# Minibinder variants against ribonuclease VapC

The target is the bacterial ribonuclease VapC.

Target sequence: MTSGLLDTSVVIDWHDPAVVAALPDEMAISAITAAELAAGPLLATTPIEAAKRQARLQEVESRLEPIPFDGAAVRSYGLIVAAVVREGRNPRSRFANLLIAATAHANRLDLYSRNTEDFSGLQTLIRVVAV

Starting binder sequence: SKKMKAQIETIIGLFILVVYEFADDDPDEDNPELDKALNLFAKAFIQAGKIKDKEIKYFKKVVKKYIKEYKKTGKITAEFIKKFLKKFGVDLN

In silico complex, binder last:
């Protein structure tokens, strides 16, 4: 039985059969991903696109309860920032991604992403699974 | 509700992180990294139904004011957090 935290890239494409085949048995999203998805309908430039994004938001909310970004996640973020800085990288350039990684770390979940390069340098703290 | 409680916890966590992360910056200067973080923070409030899209500019201005206050006092207290949240209709009692 596998458990994993899906980043926003996986959730956006989770109707793709290749993505479905790679999903964990138990899956969650972070509150950060939920917030990113909630903004989607508001940023759409056409009524049809807004409706599509609203339907995705409702589907996600019906299937998954977001993991809150709480005090444990705040502490995990500190460890992740230290790792990013040790690699000579700017943690601010990947702020949203690092908040999602902090959620995964605090909850001892593997992180599922379609863009694993966004989490480079974190392999000692979290396992990132390519989708 | 359990959903609303989780959303409020996220808002508090993000507030703390944004204030700490950008404490050494001048919030009045052009700062694309701060602006990006503030946009994400605003999305959490939109999700919770506490602000609308048209209120994002005002929201960012208020958060920057709280960063400035933290720079003066060096403290993020429960009252500091409650005062911020109350401006946006979140009352922690």
């Amino acid at each position: 039985m596998t458990s994993g935290l899906l980043d926003t890239s996986v959730v956006i494409d989770w109707h793709d059969p290749a993505v479905v085949a790679a999903l964990p048995d138990e899956m969650a999203i972070s509150a950060i991903t939920a917030a990113e998805l909630a903004a989607g309908p508001l940023l759409a430039t056409t009524p049809i696109e807004a409706a599509k994004r609203q339907a995705r938001l409702q589907e996600v909310e019906s299937r998954l309860e977001p993991i809150p970004f709480d005090g444990a996640a705040v502490r995990s973020y500190g460890l992740i920032v230290a790792a990013v800085v040790r690699e000579g990288r700017n943690p601010r350039s990947r702020f949203a991604n690092l908040l999602i990684a902090a959620t995964a770390h605090a909850n001892r979940l593997d992180l599922y992403s379609r863009n694993t390069e966004d989490f480079s340098g974190l392999q000692t703290l979290i396992r990132v699974v390519a989708v | 509700s359990k959903k609303m409680k989780a959303q409020i916890e996220t808002i508090i966590g993000l507030f703390i992180l944004v204030v700490y992360e950008f404490a050494d910056d001048d919030p009045d200067e052009d700062n694309p990294e701060l602006d990006k973080a503030l946009n994400l923070f605003a999305k959490a409030f939109i999700q919770a139904g506490k602000i609308k899209d048209k209120e994002i500019k005002y929201f960012k201005k208020v958060v920057k004011k709280y960063i400035k206050e933290y720079k003066k006092t060096g403290k993020i207290t429960a009252e500091f957090i409650k005062k911020f949240l109350k401006k946006f209709g979140v009352d922690l009692n």

None of these binders has been made or assayed, so every structure and binding outcome below is a computed prediction.

## Step 1: Thr10Ile

With Thr10Ile, predicted binding is much weaker than for the starting design, the initial baseline. The binder's Thr10 rests against target Ala31 and Phe69 and hydrogen-bonds to the Phe69 backbone. Isoleucine has no hydroxyl for that bond, which may be why the variant cannot be placed reliably.

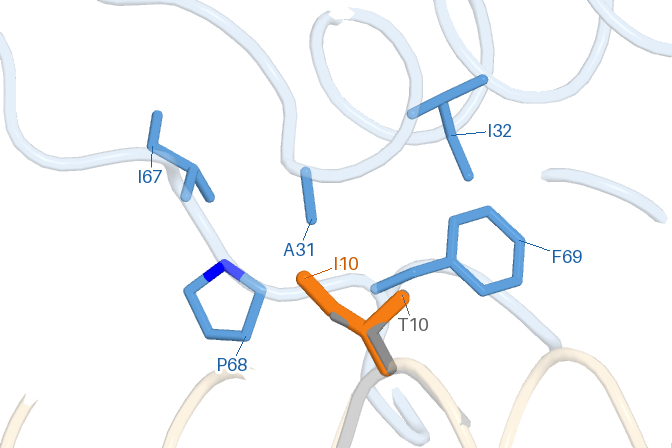
Thr10Ile overlaid on the baseline pose, with the old side chain gray, the new one orange and target residues, including Ala31 and Phe69, blue. Only one of the repeated predictions is pictured each time, with dashes for its possible hydrogen bonds; the text goes by what most predictions agree on, which may be fewer bonds.

## Step 2: Ala37Glu

Ala37Glu scores far below the baseline. Alanine sits against target Phe95, whereas glutamate forms a salt bridge with target Arg92 in a changed binding pose. A charged group probably suits the aromatic surface poorly.

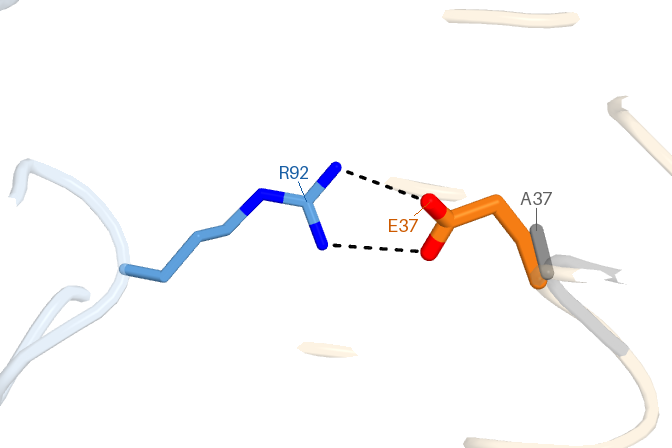
Ala37Glu and target Arg92, with the old binder overlaid on the new pose.

## Step 3: Phe22Thr

Predicted affinity is far lower with Phe22Thr. The binder's phenylalanine lies against target Arg92, and the variant has no dependable pose. Threonine is likely too small to replace the ring's broad contact with the arginine.

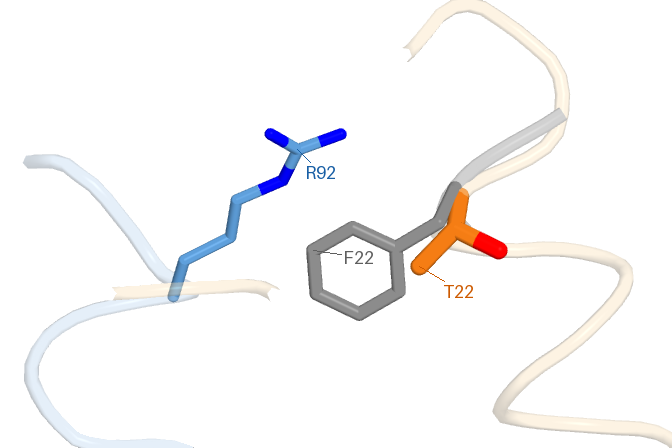
Phe22Thr overlaid on the baseline pose beside target Arg92.

## Step 4: Thr10Glu/Leu17Asp

Thr10Glu/Leu17Asp underperforms heavily in silico. In the baseline, binder Thr10 bonds to the target backbone, and binder Leu17 meets target Phe69, Val74 and Tyr77. No convincing complex emerges, plausibly because burying carboxylates here is costly, though the two effects cannot be separated.

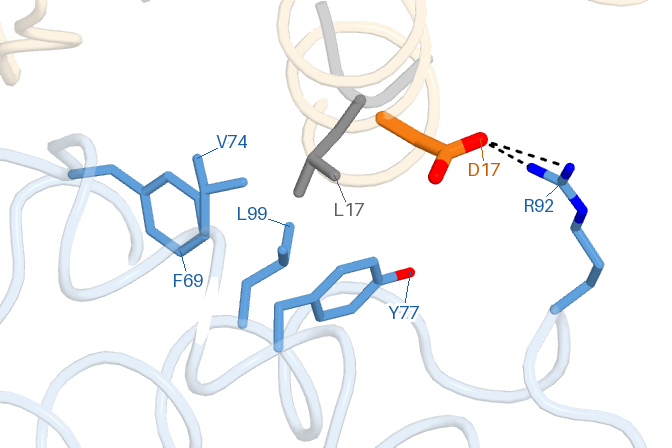
Leu17Asp among target Phe69, Val74, Tyr77 and Leu99.

## Step 5: Leu40Tyr

Leu40Tyr makes predicted binding much weaker. This leucine, on the binder's second helix, fits against target Ile32, Phe95 and Ala96. Tyrosine may be too bulky for that nonpolar patch, and the variant's placement is uncertain.

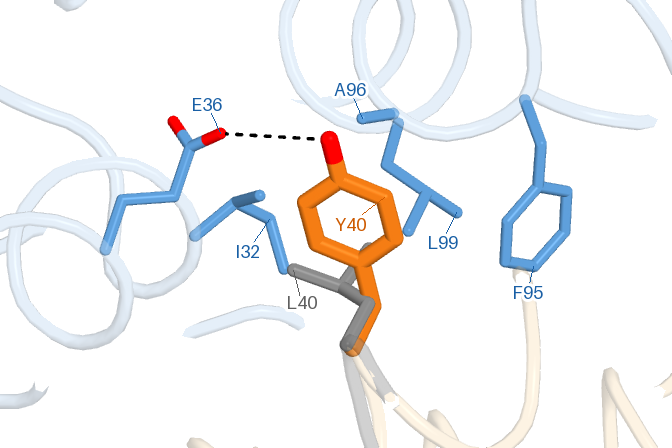
Leu40Tyr near target Ile32, Phe95 and Ala96.

## Step 6: Glu21Gln/Gln47Asp

The Glu21Gln/Gln47Asp variant scores far below the baseline and lacks a reliable pose. Binder Glu21 gives up the charge that pairs with target Arg92, while position 47 brings a new charge to target Ala34 and Ala38. This step alone cannot tell which matters more.

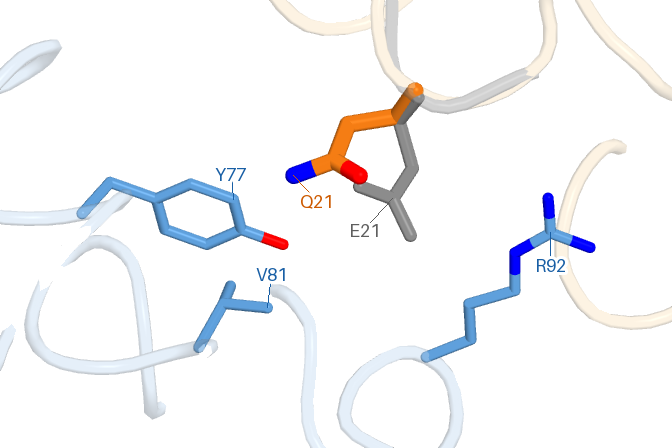
Glu21Gln overlaid on the baseline pose near target Tyr77, Val81 and Arg92.

## Step 7: Ala37Glu/Gln47Ile

Ala37Glu/Gln47Ile sharply lowers predicted affinity. The original residues touch target Phe95 and the target's Ala34/Ala38 patch, respectively, and their replacements cannot be located with confidence. Ala37Glu is damaging alone in step 2, so it could account for the loss whatever isoleucine does.

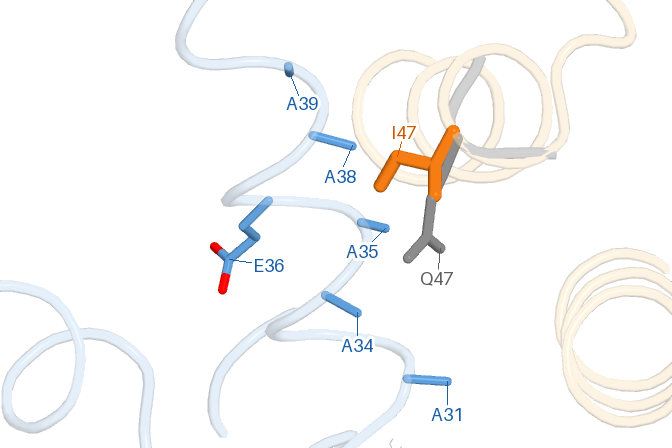
Gln47Ile overlaid on the baseline pose near target Ala34, Ala35 and Ala38.

## Step 8: Ala6Arg/Asp53Gly

Ala6Arg/Asp53Gly outperforms the starting design in silico and becomes the baseline. On the first helix, arginine keeps alanine's contact with target Pro68 and reaches target Glu65, taking over a salt bridge from binder Lys2. Position 53, on the third helix, only grazes target Leu42 before and after. The new pairing is a plausible cause, but neither swap is tested alone.

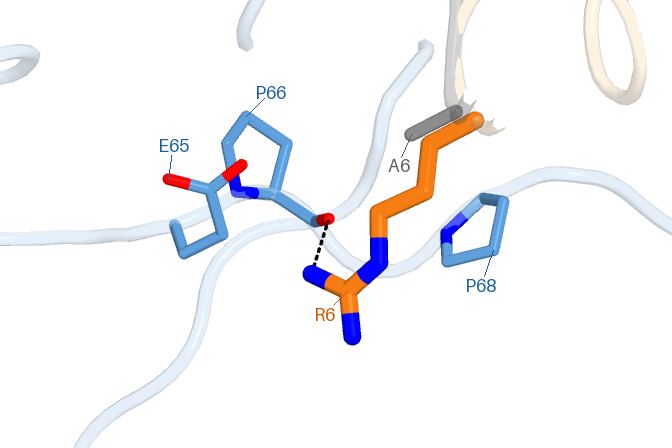
Ala6Arg with target Glu65, Pro66 and Pro68.

## Step 9: Leu14Tyr/Glu33Tyr

Predicted binding is far weaker for Leu14Tyr/Glu33Tyr than for the new baseline. Binder Leu14 nestles against target Ile32 and Phe69, while binder Glu33 hydrogen-bonds to target Asn90 and pairs with target Arg92. Crowding, the lost charge or both could explain why no credible pose is found.

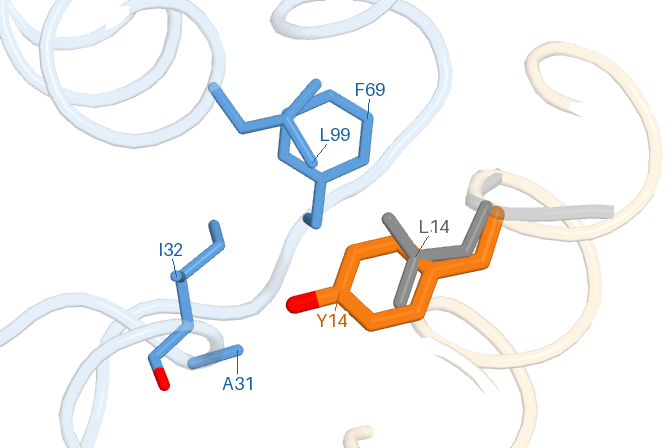
Leu14Tyr among target Ala31, Ile32, Phe69 and Leu99.

## Step 10: Leu40Trp

Leu40Trp scores far below the baseline. Tryptophan still touches target Ile32 and Ala96 but trades target Phe95 for the acidic Glu36. As with tyrosine, the large ring appears to fit this spot poorly.

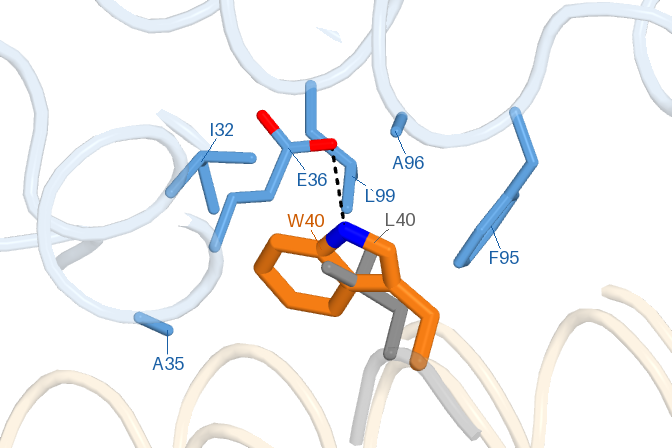
Leu40Trp near target Ile32, Glu36, Phe95 and Ala96.

## Step 11: Glu9Ala/Asn31Trp

Glu9Ala/Asn31Trp gives much lower predicted affinity. Binder Glu9 merely brushes target Pro68 and Phe69, and alanine brushes only the latter. In the binder's loop, Asn31 skims target Arg92, while tryptophan finds no lasting partner. Binder Glu33 gains a contact with target Ser93. These small shifts do not explain so large a drop.

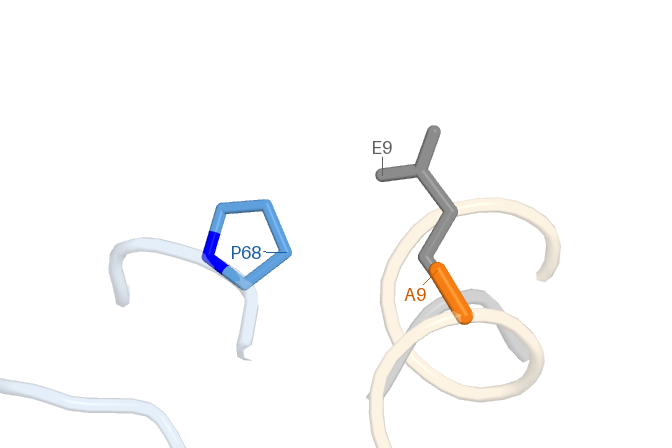
Glu9Ala beside target Pro68.

## Step 12: Glu21Gln/Leu40Arg

In silico, Glu21Gln/Leu40Arg underperforms by a wide margin, and its pose is unresolved. One swap removes a charge partner of target Arg92. The other puts a long, charged side chain where leucine meets target Ile32, Phe95 and Ala96, a likely mismatch that is not isolated here.

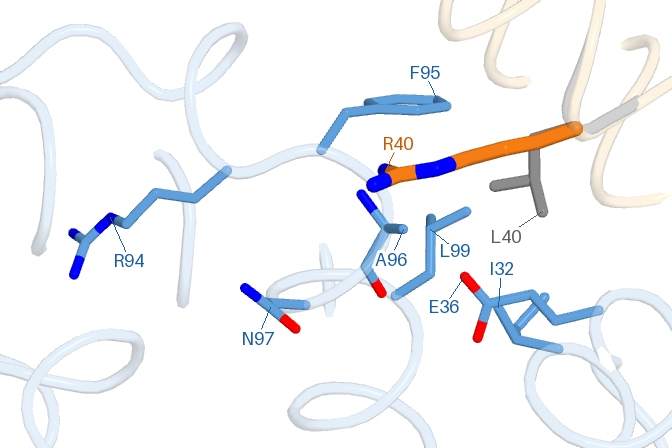
Leu40Arg overlaid on the baseline pose near target Ile32, Phe95 and Ala96.

## Step 13: Gly13Val/Glu21Tyr

Gly13Val/Glu21Tyr leaves predicted binding much weaker, with no trustworthy pose. Binder Gly13 lies just within reach of target Phe69 and Val74, so valine may lack room. Tyrosine at 21 adds bulk and cannot keep the salt bridge to target Arg92. Either could be responsible.

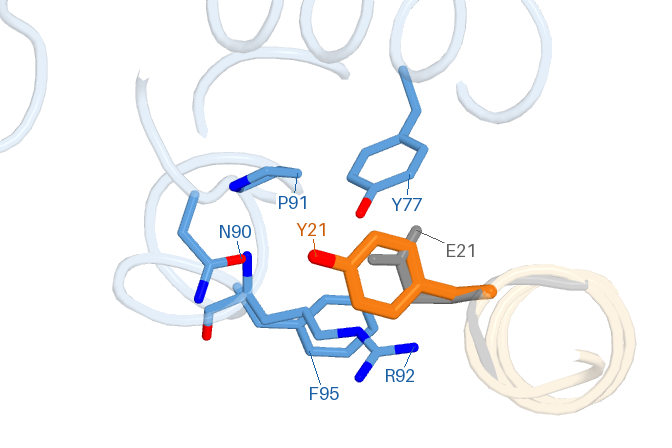
Glu21Tyr overlaid on the baseline pose near target Tyr77, Arg92 and Phe95.

## Step 14: Leu17Val

With Leu17Val, predicted binding is much stronger, and the swap joins the baseline. Leucine contacts target Phe69, Tyr77 and Leu99; valine keeps the first two and exchanges Leu99 for target Val74 and Phe95. Binder Glu21 also gains a hydrogen bond to target Tyr77. The shorter, still nonpolar side chain may let the first helix seat more snugly.

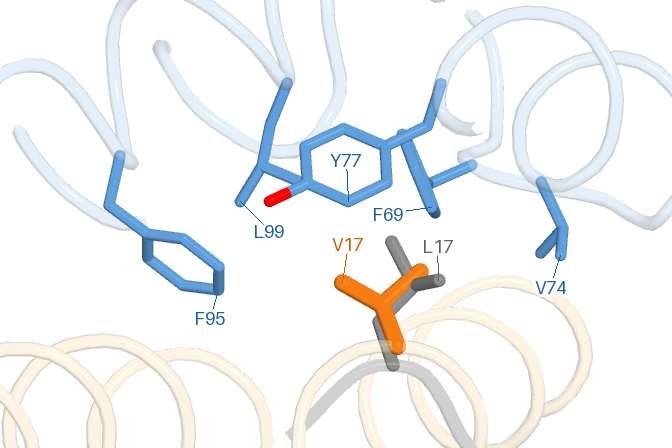
Leu17Val among target Phe69, Val74, Tyr77, Phe95 and Leu99.

## Step 15: Leu40Val/Gln47Tyr

Leu40Val/Gln47Tyr scores above the baseline and replaces it. Of leucine's target partners, valine retains only Phe95. Tyrosine keeps glutamine's contacts with target Ala34 and Ala38, adds target Ala35 and hydrogen-bonds to target Glu61.

Elsewhere, binder Lys3 forms a salt bridge with target Glu61, and binder Lys43 and Ile46 reach target Glu36 and Leu42, respectively. Binder Val18 loses target Phe95, and binder Glu21 loses its bond to target Tyr77. The ring's wider coverage may outweigh these losses, though the gain belongs to the two swaps together.

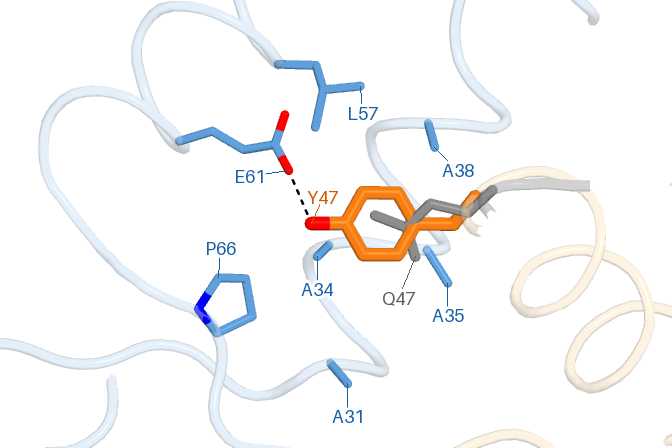
Gln47Tyr with target Ala34, Ala35, Ala38 and Glu61.

## Step 16: Thr10Ser/Glu21Gln

Predicted affinity is essentially unchanged by Thr10Ser/Glu21Gln, so the baseline stays. Serine loses target Ala31 but preserves the bond to the target's Phe69 backbone, suggesting that the hydroxyl is what counts. Glutamine gives up the salt bridge to target Arg92, yet keeps the packing and backbone hydrogen bond there and bonds to target Tyr77, perhaps in compensation. Binder Val18 regains target Phe95 as binder Leu14 loses target Ile32.

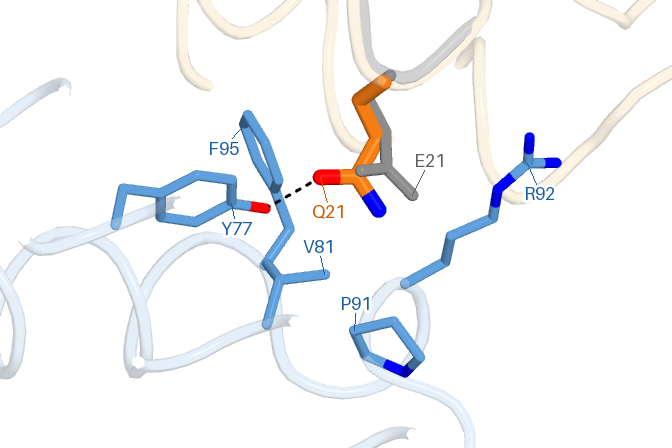
Glu21Gln near target Tyr77, Arg92 and Phe95.

## Step 17: Ala44Ile/Gly53Met

Ala44Ile/Gly53Met scores about level with the baseline and is not kept. Isoleucine and methionine firm up glancing contacts with target Ala35 and Leu42, respectively. Meanwhile, binder Leu14, Lys43 and Ile46 lose their respective contacts with target Ile32, Glu36 and Leu42, so gains and losses may cancel.

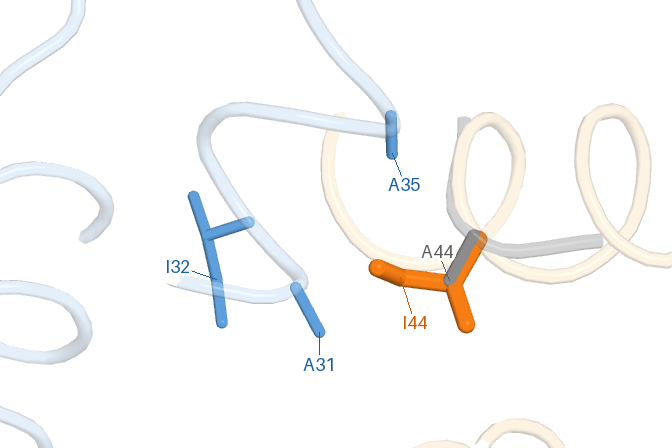
Ala44Ile near target Ala31, Ile32 and Ala35.

## The final design

The best design by prediction comes from step 15. It carries Ala6Arg/Leu17Val/Leu40Val/Gln47Tyr/Asp53Gly, scores far above the start and has a confidently modelled interface.

Final binder sequence: SKKMKRQIETIIGLFIVVVYEFADDDPDEDNPELDKALNVFAKAFIYAGKIKGKEIKYFKKVVKKYIKEYKKTGKITAEFIKKFLKKFGVDLN

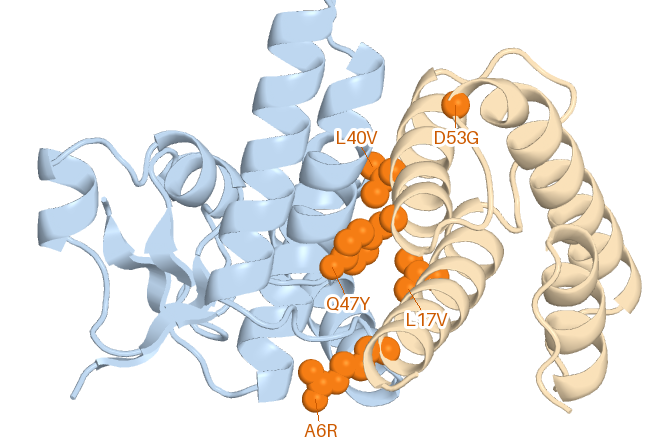
The final complex, with the target pale blue, the binder pale orange and side chains that differ from the start as orange spheres.

## What this target wants from a binder

At the center, the predictions favor modestly sized nonpolar side chains. Binder Leu14, Val17, Ala37 and Val40 cover the target surface around Ile32, Phe69, Tyr77 and Phe95, and valine at 17 is the only gain traced to a single swap. Glutamate at 37 and large aromatics at 40 are disfavored on their own. Charges at 17 or 40 and extra bulk at 13 or 14 also look risky, although they appear only in paired swaps.

Around that center, the predictions favor a small hydroxyl side chain at binder position 10 for the target's Phe69 backbone. They also favor surrounding target Arg92 with binder Phe22 and the acidic Glu21, Asp25 and Glu33. The ring at 22 is worth keeping, whereas glutamine is tolerated at 21 alongside Ser10.

At the edge, binder Arg6 and Tyr47 reach target Glu65 and Glu61, each as part of a pair of swaps with higher predicted affinity. Enlarging binder positions 44 and 53 together brings no computed benefit.